# Minibinder design against adenylyl-sulfate kinase

The target is a bacterial adenylyl-sulfate kinase.

Target sequence: MMKNGFVYWITGLSGAGKTTIGKLLYEKLKENKNNIVFLDGDILREVFGCDLGYSANDRKKSAMRNSRLCKALSDQGIDVVCSTISMFNECREWNKQNIKNYKEIYIKVPMDILIMRDQKGLYSRAIKGEIKNVMGIDIEFEEPKNSDIIILNDGSVDPIKIVSKIIELVKEC

Starting binder: SFFKLMKRHLAIILKAFKRKGEKSKNEEFKKSDDYKTFVKVVDEIEKVDDNDPEAVLKILKAEKGIDEVIKNVFVFLLDQ

A model of the two together, with the target as the first chain:
Amino acid sequence: MMKNGFVYWITGLSGAGKTTIGKLLYEKLKENKNNIVFLDGDILREVFGCDLGYSANDRKKSAMRNSRLCKALSDQGIDVVCSTISMFNECREWNKQNIKNYKEIYIKVPMDILIMRDQKGLYSRAIKGEIKNVMGIDIEFEEPKNSDIIILNDGSVDPIKIVSKIIELVKEC
Amino acid sequence: SFFKLMKRHLAIILKAFKRKGEKSKNEEFKKSDDYKTFVKVVDEIEKVDDNDPEAVLKILKAEKGIDEVIKNVFVFLLDQ
Repeated sequence: MMKNGFVYWITGLSGAGKTTIGKLLYEKLKENKNNIVFLDGDILREVFGCDLGYSANDRKKSAMRNSRLCKALSDQGIDVVCSTISMFNECREWNKQNIKNYKEIYIKVPMDILIMRDQKGLYSRAIKGEIKNVMGIDIEFEEPKNSDIIILNDGSVDPIKIVSKIIELVKEC
Repeated sequence: SFFKLMKRHLAIILKAFKRKGEKSKNEEFKKSDDYKTFVKVVDEIEKVDDNDPEAVLKILKAEKGIDEVIKNVFVFLLDQ
């Protein structure tokens, strides 16, 4: 029976730097293993054919699909770096119970910094009421309290150094 | 590049889901048009070099409606 792959679940609000950190982590891990994938919100939507929106209900459905996808890949010995909002306690609890090799990494960013970054105009448009369903603005999120690794990404530390720290902490576990 | 990385990930994921589908006990699903089309496309992807993401993309683009087929297969198999 093939050994389960590792799932590195990188979670946080939009604009927290999940994709940057996740892609760098993926590239570092890929140096030692070819059977590894990187998933982010855009890739995850492409995999499912973009059939879900951004309402609270759709976000929860999407989060559970992301969890099941990570498990399905991990069960076949594929390592997964998954950068996803998916900030629901039910989803993270399911991951811990059902994914054999699971590391949860929370990229924490103060809301004022996220609003200042305003990636793709997301937060400014939400504050103006031009769009809805923005987690942290008009949808509450369930902040992880017990992640294996918590990173404060306020911009003071180079993402490459953040990734080096993540790798060290994963090995200590 | 990021675009090549995305294409490479799709091939790995598609192959993994073909393997998952082969283990399914749902014979009606395995006879469905969506699953048959999915398997046909993944069989062609298996013939190309894993390090050639452009070849994978060409195979996917040649099959009309493949986005919907993949979605239906993935949703079904993940709900198992």

Every structure here, and every gain, loss or lack of effect, is a computed estimate rather than a measurement.

## Binder helices 1, 2 and 6

Trial 1, I13V + L78K, is predicted to diminish binding greatly relative to the starting design, the first baseline. There, binder I13 rests on target L73, and binder L78 lies against target F48, R68 and L69. The variant has no reliable pose. A lysine among nonpolar side chains and beside an arginine is a plausible cause, though the paired changes cannot be separated.

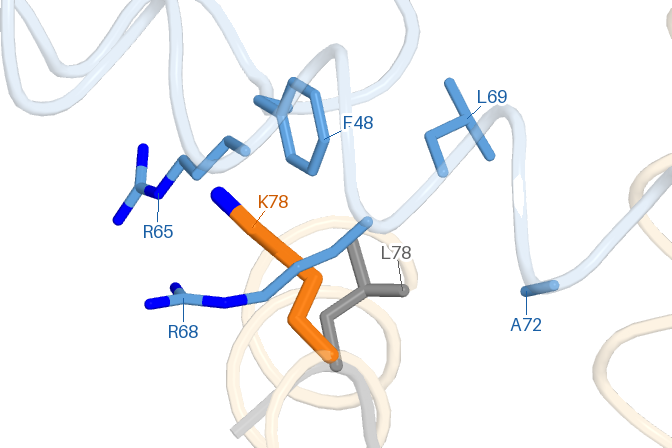
L78K overlaid on the baseline pose near target F48, R68 and L69, with the old side chain gray, the new one orange and target residues blue. Only one of the repeated predictions is pictured each time, with dashes for its possible hydrogen bonds; a bond that most other predictions lack is treated as absent in the text.

For trial 2, F2M + I12E, the predicted effect is strongly negative. Binder F2 only grazes target I43, whereas I12 in helix 2 sits against target V37 and I78. The model cannot place the variant with confidence, perhaps because a carboxylate is costly to bury against these two aliphatic residues.

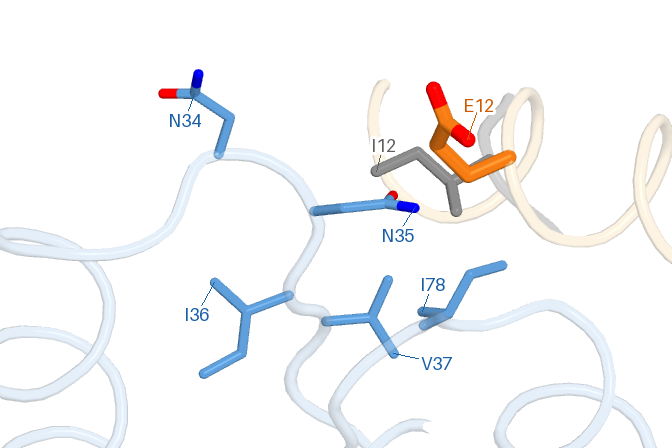
I12E with target V37 and I78.

Trial 3, L5W + I12V, is expected to hurt considerably. Binder L5 has no consistent contact, while W5 reaches target L39, I43 and V47. The shorter V12 leaves target V37 and I78 and only brushes Q76, against which binder A16 now packs. The added contacts may not repay the loss at position 12, or the bulky tryptophan may itself displace the binder.

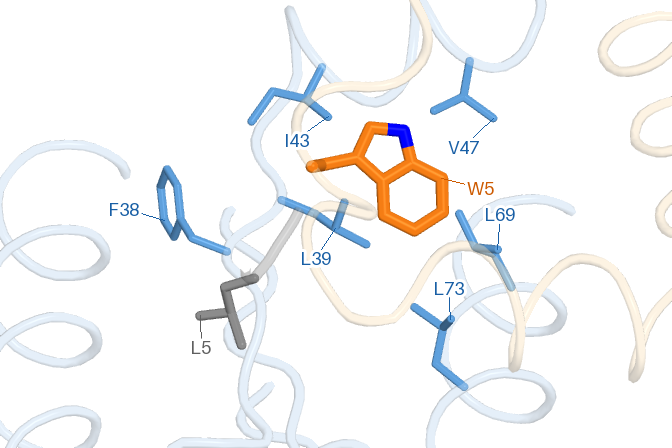
L5W near target L39, I43 and V47, with the old binder overlaid on the new pose.

With H9V + L78Y, trial 4 is predicted to bind far more weakly. Binder H9 lies against target Y26, V37 and F38 and hydrogen-bonds to the F38 backbone. Valine cannot make that side-chain bond, and tyrosine may be too large for the leucine's place beside target F48 and L69. With no dependable pose, both explanations are inferences.

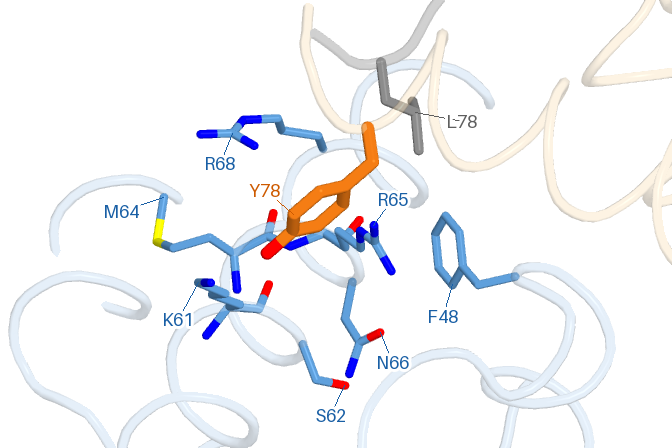
L78Y overlaid on the baseline pose near target F48, R65 and R68.

Trial 5, R8E + A16K, is expected to reduce affinity sharply. Binder R8 is close to the like charge of target K30, so glutamate looks suitable on charge alone, yet no credible pose emerges. Binder A16 is near enough to target Q76 for a backbone hydrogen bond, and a long lysine may not fit there. The arginine may also matter more than its charge suggests.

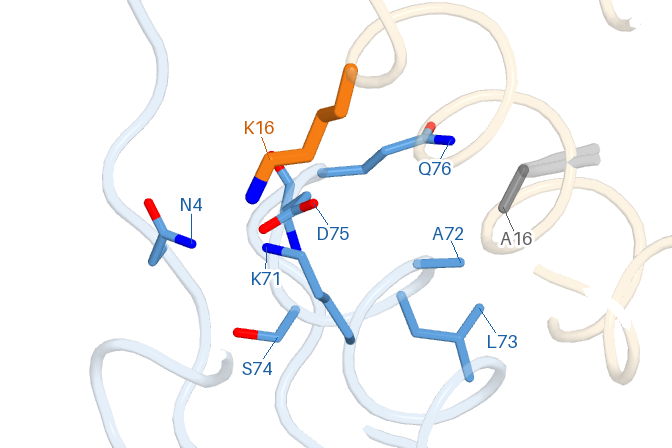
A16K overlaid on the baseline pose near target A72, L73 and Q76.

The predicted effect of A16M + F74L in trial 6 is also strongly negative. The changes enlarge the residue beside target Q76 and remove the aromatic ring that helix 6 sets against target V47. The variant's placement is uncertain. Crowding at position 16 would fit both this trial and the last, but neither tests it alone.

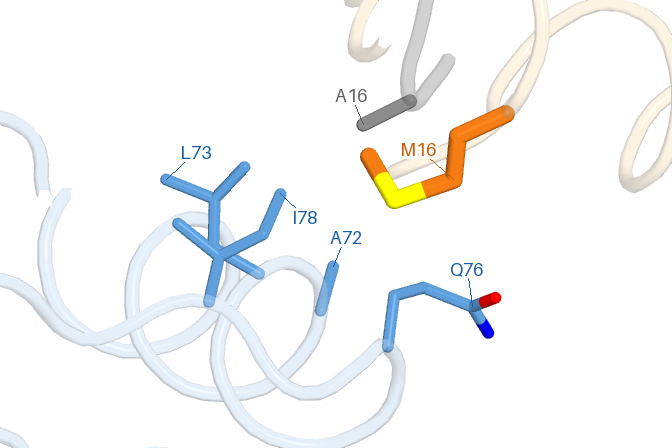
A16M with target A72, L73, Q76 and I78.

## Around target Y26, F48 and Q76

Trial 7, R19Y + F74N, is expected to hurt. Binder R19 hydrogen-bonds to target Q76, while Y19 only leans on it. N74 replaces the ring's packing on target V47 with a hydrogen bond to its backbone and a contact with F48. Binder F17 also reaches V47, and D79 moves its salt bridge from target R68 to R65. The new interactions apparently do not make up for the old ones.

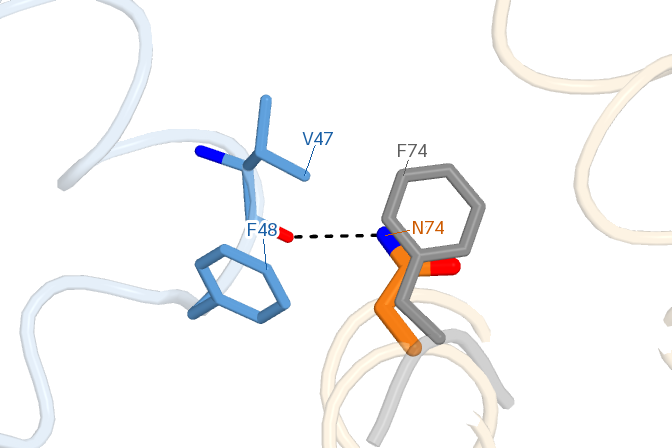
F74N with target V47 and F48.

Trial 8, H9N + K20Y, is predicted to boost binding and becomes the baseline. Binder N9 keeps the contact with target V37 and hydrogen-bonds to Y26, where histidine bonded to the F38 backbone. Y20 covers target A72 as lysine did, and binder D79 gains a salt bridge with target R65. A compact amide may suit this exposed strand edge, and a ring may cover the alanine better, but either change could be responsible.

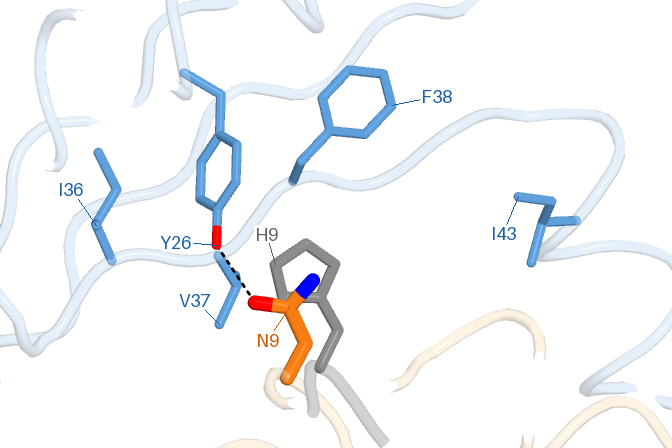
H9N with target Y26, V37 and F38.

In trial 9, K71Y + L78Y is expected to reduce affinity substantially. Binder K71 lies along target F48 and G49. L78 now contacts target F48, R65, R68 and L69, with a backbone hydrogen bond to R68. No trustworthy pose is found with the two tyrosines, which may overcrowd the area around F48.

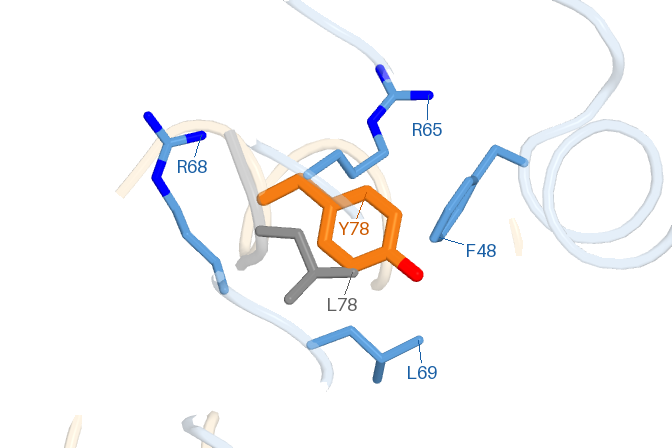
L78Y overlaid on the baseline pose among target F48, R65, R68 and L69.

Y20D + D79I gives trial 10 a large negative predicted effect. Binder D20 hydrogen-bonds to target Q76 but no longer covers A72, and I79 hardly reaches target R65, the aspartate's salt-bridge partner. Elsewhere, binder F2 leaves target V47, F74 leaves F48, and N9 loses its bond to Y26. Such scattered losses suggest that the whole binder sits less well.

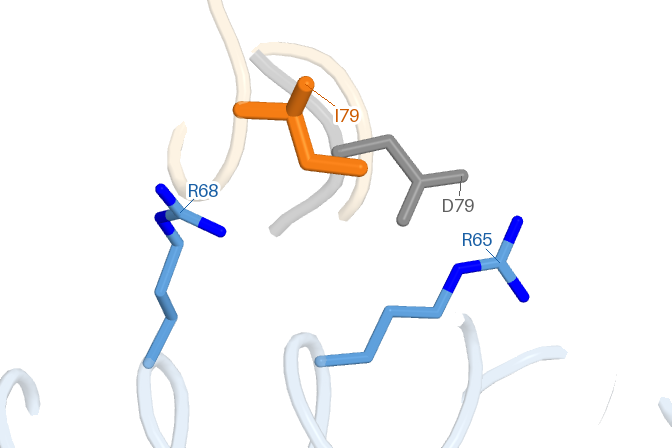
D79I with target R65 and R68.

Trial 11, I12N + K71M, is predicted to bind much more weakly. Methionine could in principle imitate the lysine's packing on target F48 and G49, but asparagine puts a polar amide where isoleucine meets target V37 and I78. That mismatch would agree with trial 2, although the variant yields no firm pose to confirm it.

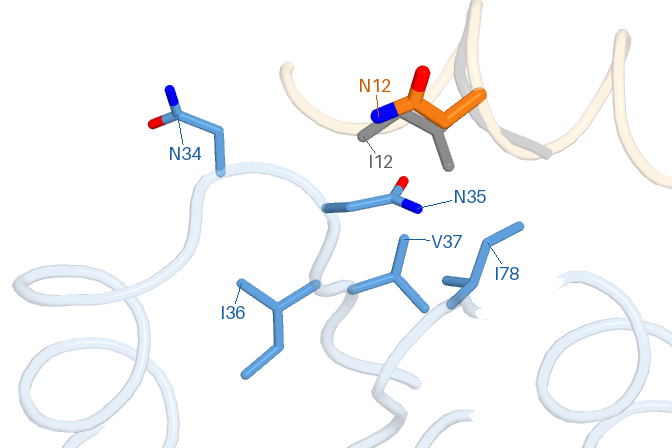
I12N overlaid on the baseline pose near target V37 and I78.

## The target's F48 patch and the strand at V37

Trial 12, F74Y + L78R, is expected to hurt badly. Binder F74 lies on target V47 and F48, where tyrosine adds a hydroxyl that may lack a partner. Arginine at position 78 brings positive charge toward target R65 and R68. Repulsion is a reasonable guess, but the complex cannot be modelled with confidence.

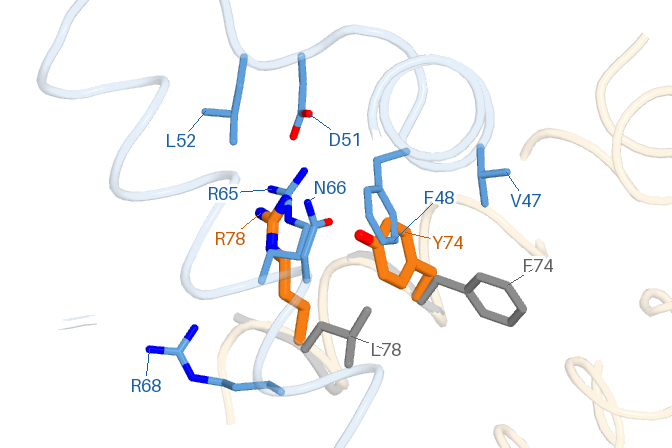
F74Y + L78R overlaid on the baseline pose near target V47, F48, R65 and R68.

For trial 13, E44Q + F74M, the predicted effect is positive, and both changes enter the baseline. Binder position 44, in helix 4, has no lasting target contact before or after. M74 touches target V47 and F48 just as phenylalanine did, so the contacts do not explain the gain. Flexible methionine may fit the surface more closely, or removing a negative charge may help indirectly.

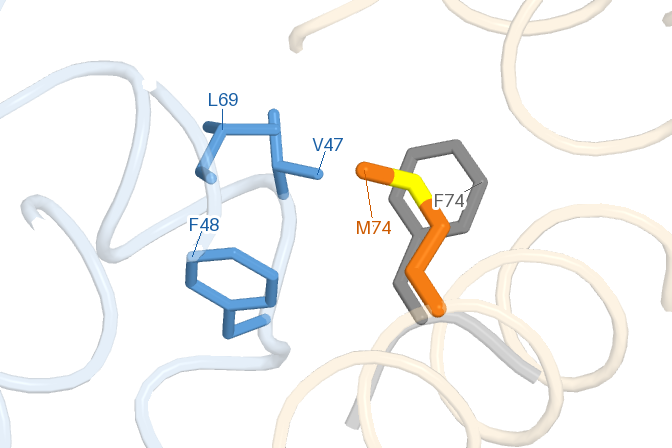
F74M with target V47, F48 and L69.

Trial 14, I12A + L78Q, is predicted to diminish binding severely. Alanine is probably too short to span target V37 and I78, and glutamine puts a polar group where leucine meets target F48 and L69. Nonpolar packing is likely weakened on helices 2 and 6 at once, and no convincing pose remains.

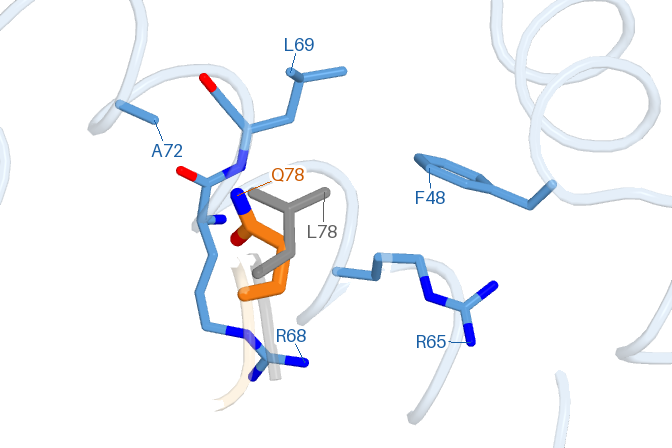
L78Q overlaid on the baseline pose near target F48, R68 and L69.

Trial 15, L5I + I13V, is expected to enhance affinity and is carried forward. Binder L5 by now touches target I43, as does I5, and V13 keeps the isoleucine's contact with target L73. The partners are unchanged, so any better fit is too subtle for the contacts to show. Valine is acceptable at position 13 here, which points toward L78K as the problem in trial 1, although the background differs.

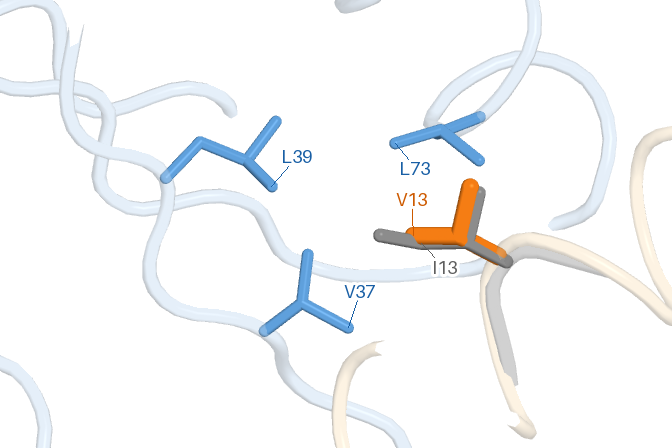
I13V with target V37, L39 and L73.

With N9H + V56I, trial 16 is predicted to bind far more weakly. Binder N9 touches target V37 and now hydrogen-bonds to both Y26 and the F38 backbone. H9 packs against all three and keeps the Y26 bond, but loses the backbone one. Position 56, in helix 5, makes no regular target contact in either form. The lost bond may matter, though an effect of I56 on the binder's fold cannot be excluded.

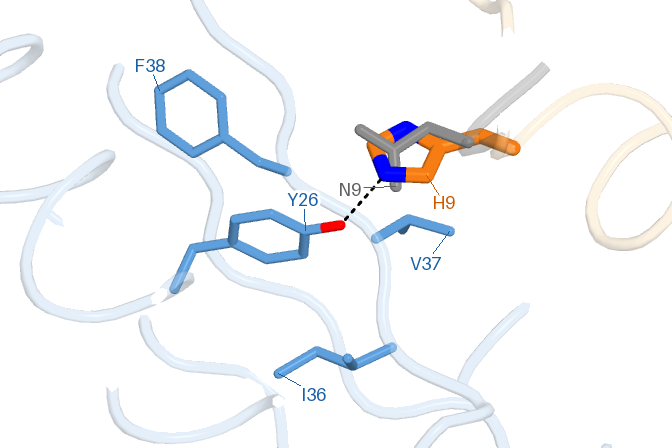
N9H with target Y26, V37 and F38.

Trial 17, F2M + F17S, is expected to reduce affinity. Binder F2 rests on target E46 and V47, while M2 has no stable contact. F17 covers target L69, which the small serine scarcely reaches. Binder D79 also loses its salt bridge with target R68, although Q80 gains a backbone hydrogen bond to that residue. Losing the packing of two rings probably outweighs this bond.

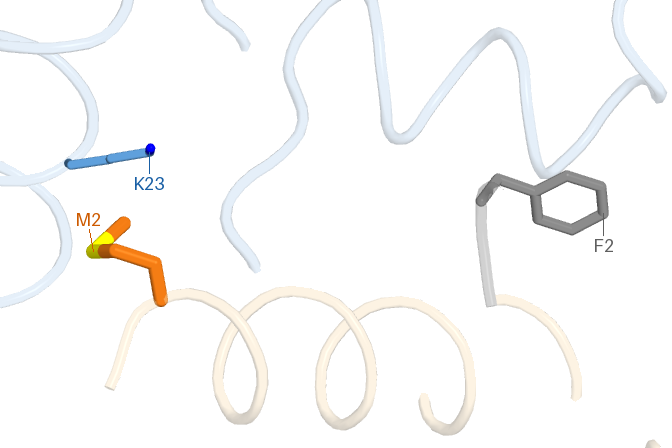
F2M near target K23, with the old binder overlaid on the new pose.

The predicted effect of trial 18, N9H + M74F, is strongly negative. Binder H9 contacts target Y26 and V37 and keeps the F38 backbone bond, but loses the bond to Y26. F74 touches target V47 without reaching F48. Binder I5 gains target E46, while M6 leaves I43 and D79 loses its bridge to R68. As in trial 16, histidine holds only one of the asparagine's hydrogen bonds, which may contribute to both results.

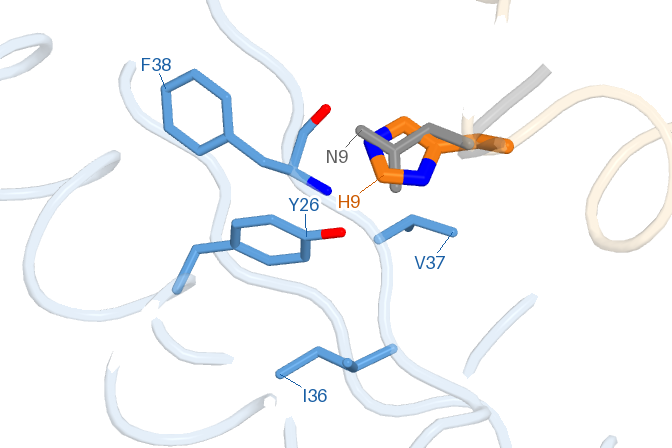
N9H with target Y26, I36, V37 and F38.

## The assembled interface

The best design is the baseline from trial 15, carrying L5I + H9N + I13V + K20Y + E44Q + F74M. It is predicted to bind much more tightly than the starting design, and its interface is modelled with confidence.

Final binder: SFFKIMKRNLAIVLKAFKRYGEKSKNEEFKKSDDYKTFVKVVDQIEKVDDNDPEAVLKILKAEKGIDEVIKNVMVFLLDQ

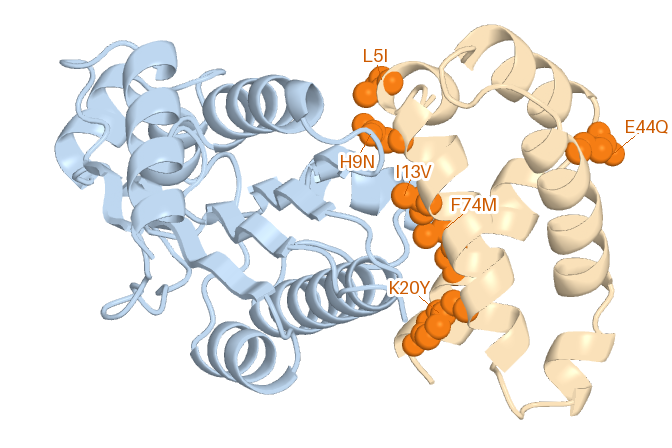
The final complex, with the target pale blue, the binder pale orange and side chains that differ from the start as orange spheres.

## What the predictions favor

The predictions favor medium-sized aliphatic side chains at the main nonpolar sites: binder I12 on target V37 and I78, and binder L78 on target F48 and L69. Every variant replacing either is expected to bind far more weakly, though each also carries a second change. Around them, binder V13 meets target L73, I5 and M6 meet I43, and K71, M74 and V75 gather around F48. Aromatic rings suit binder positions 2, 17 and 20, over target V47, L69 and A72 respectively.

The favored polar contacts include a small amide at binder position 9, bonding to target Y26 and the F38 backbone. Binder R19 and the backbone of A16 engage target Q76, and binder D79 pairs with target R68. Despite the nearby target K30, binder R8 hydrogen-bonds to target Y26 and the backbone of N34 and I36 in the final model.

The predictions argue against polar or shorter residues at binder position 12, positive, polar or bulky ones at 78, long side chains at 16, and giving up the acid at 79. Overall, they favor modest adjustments that preserve nonpolar packing and the surrounding hydrogen bonds.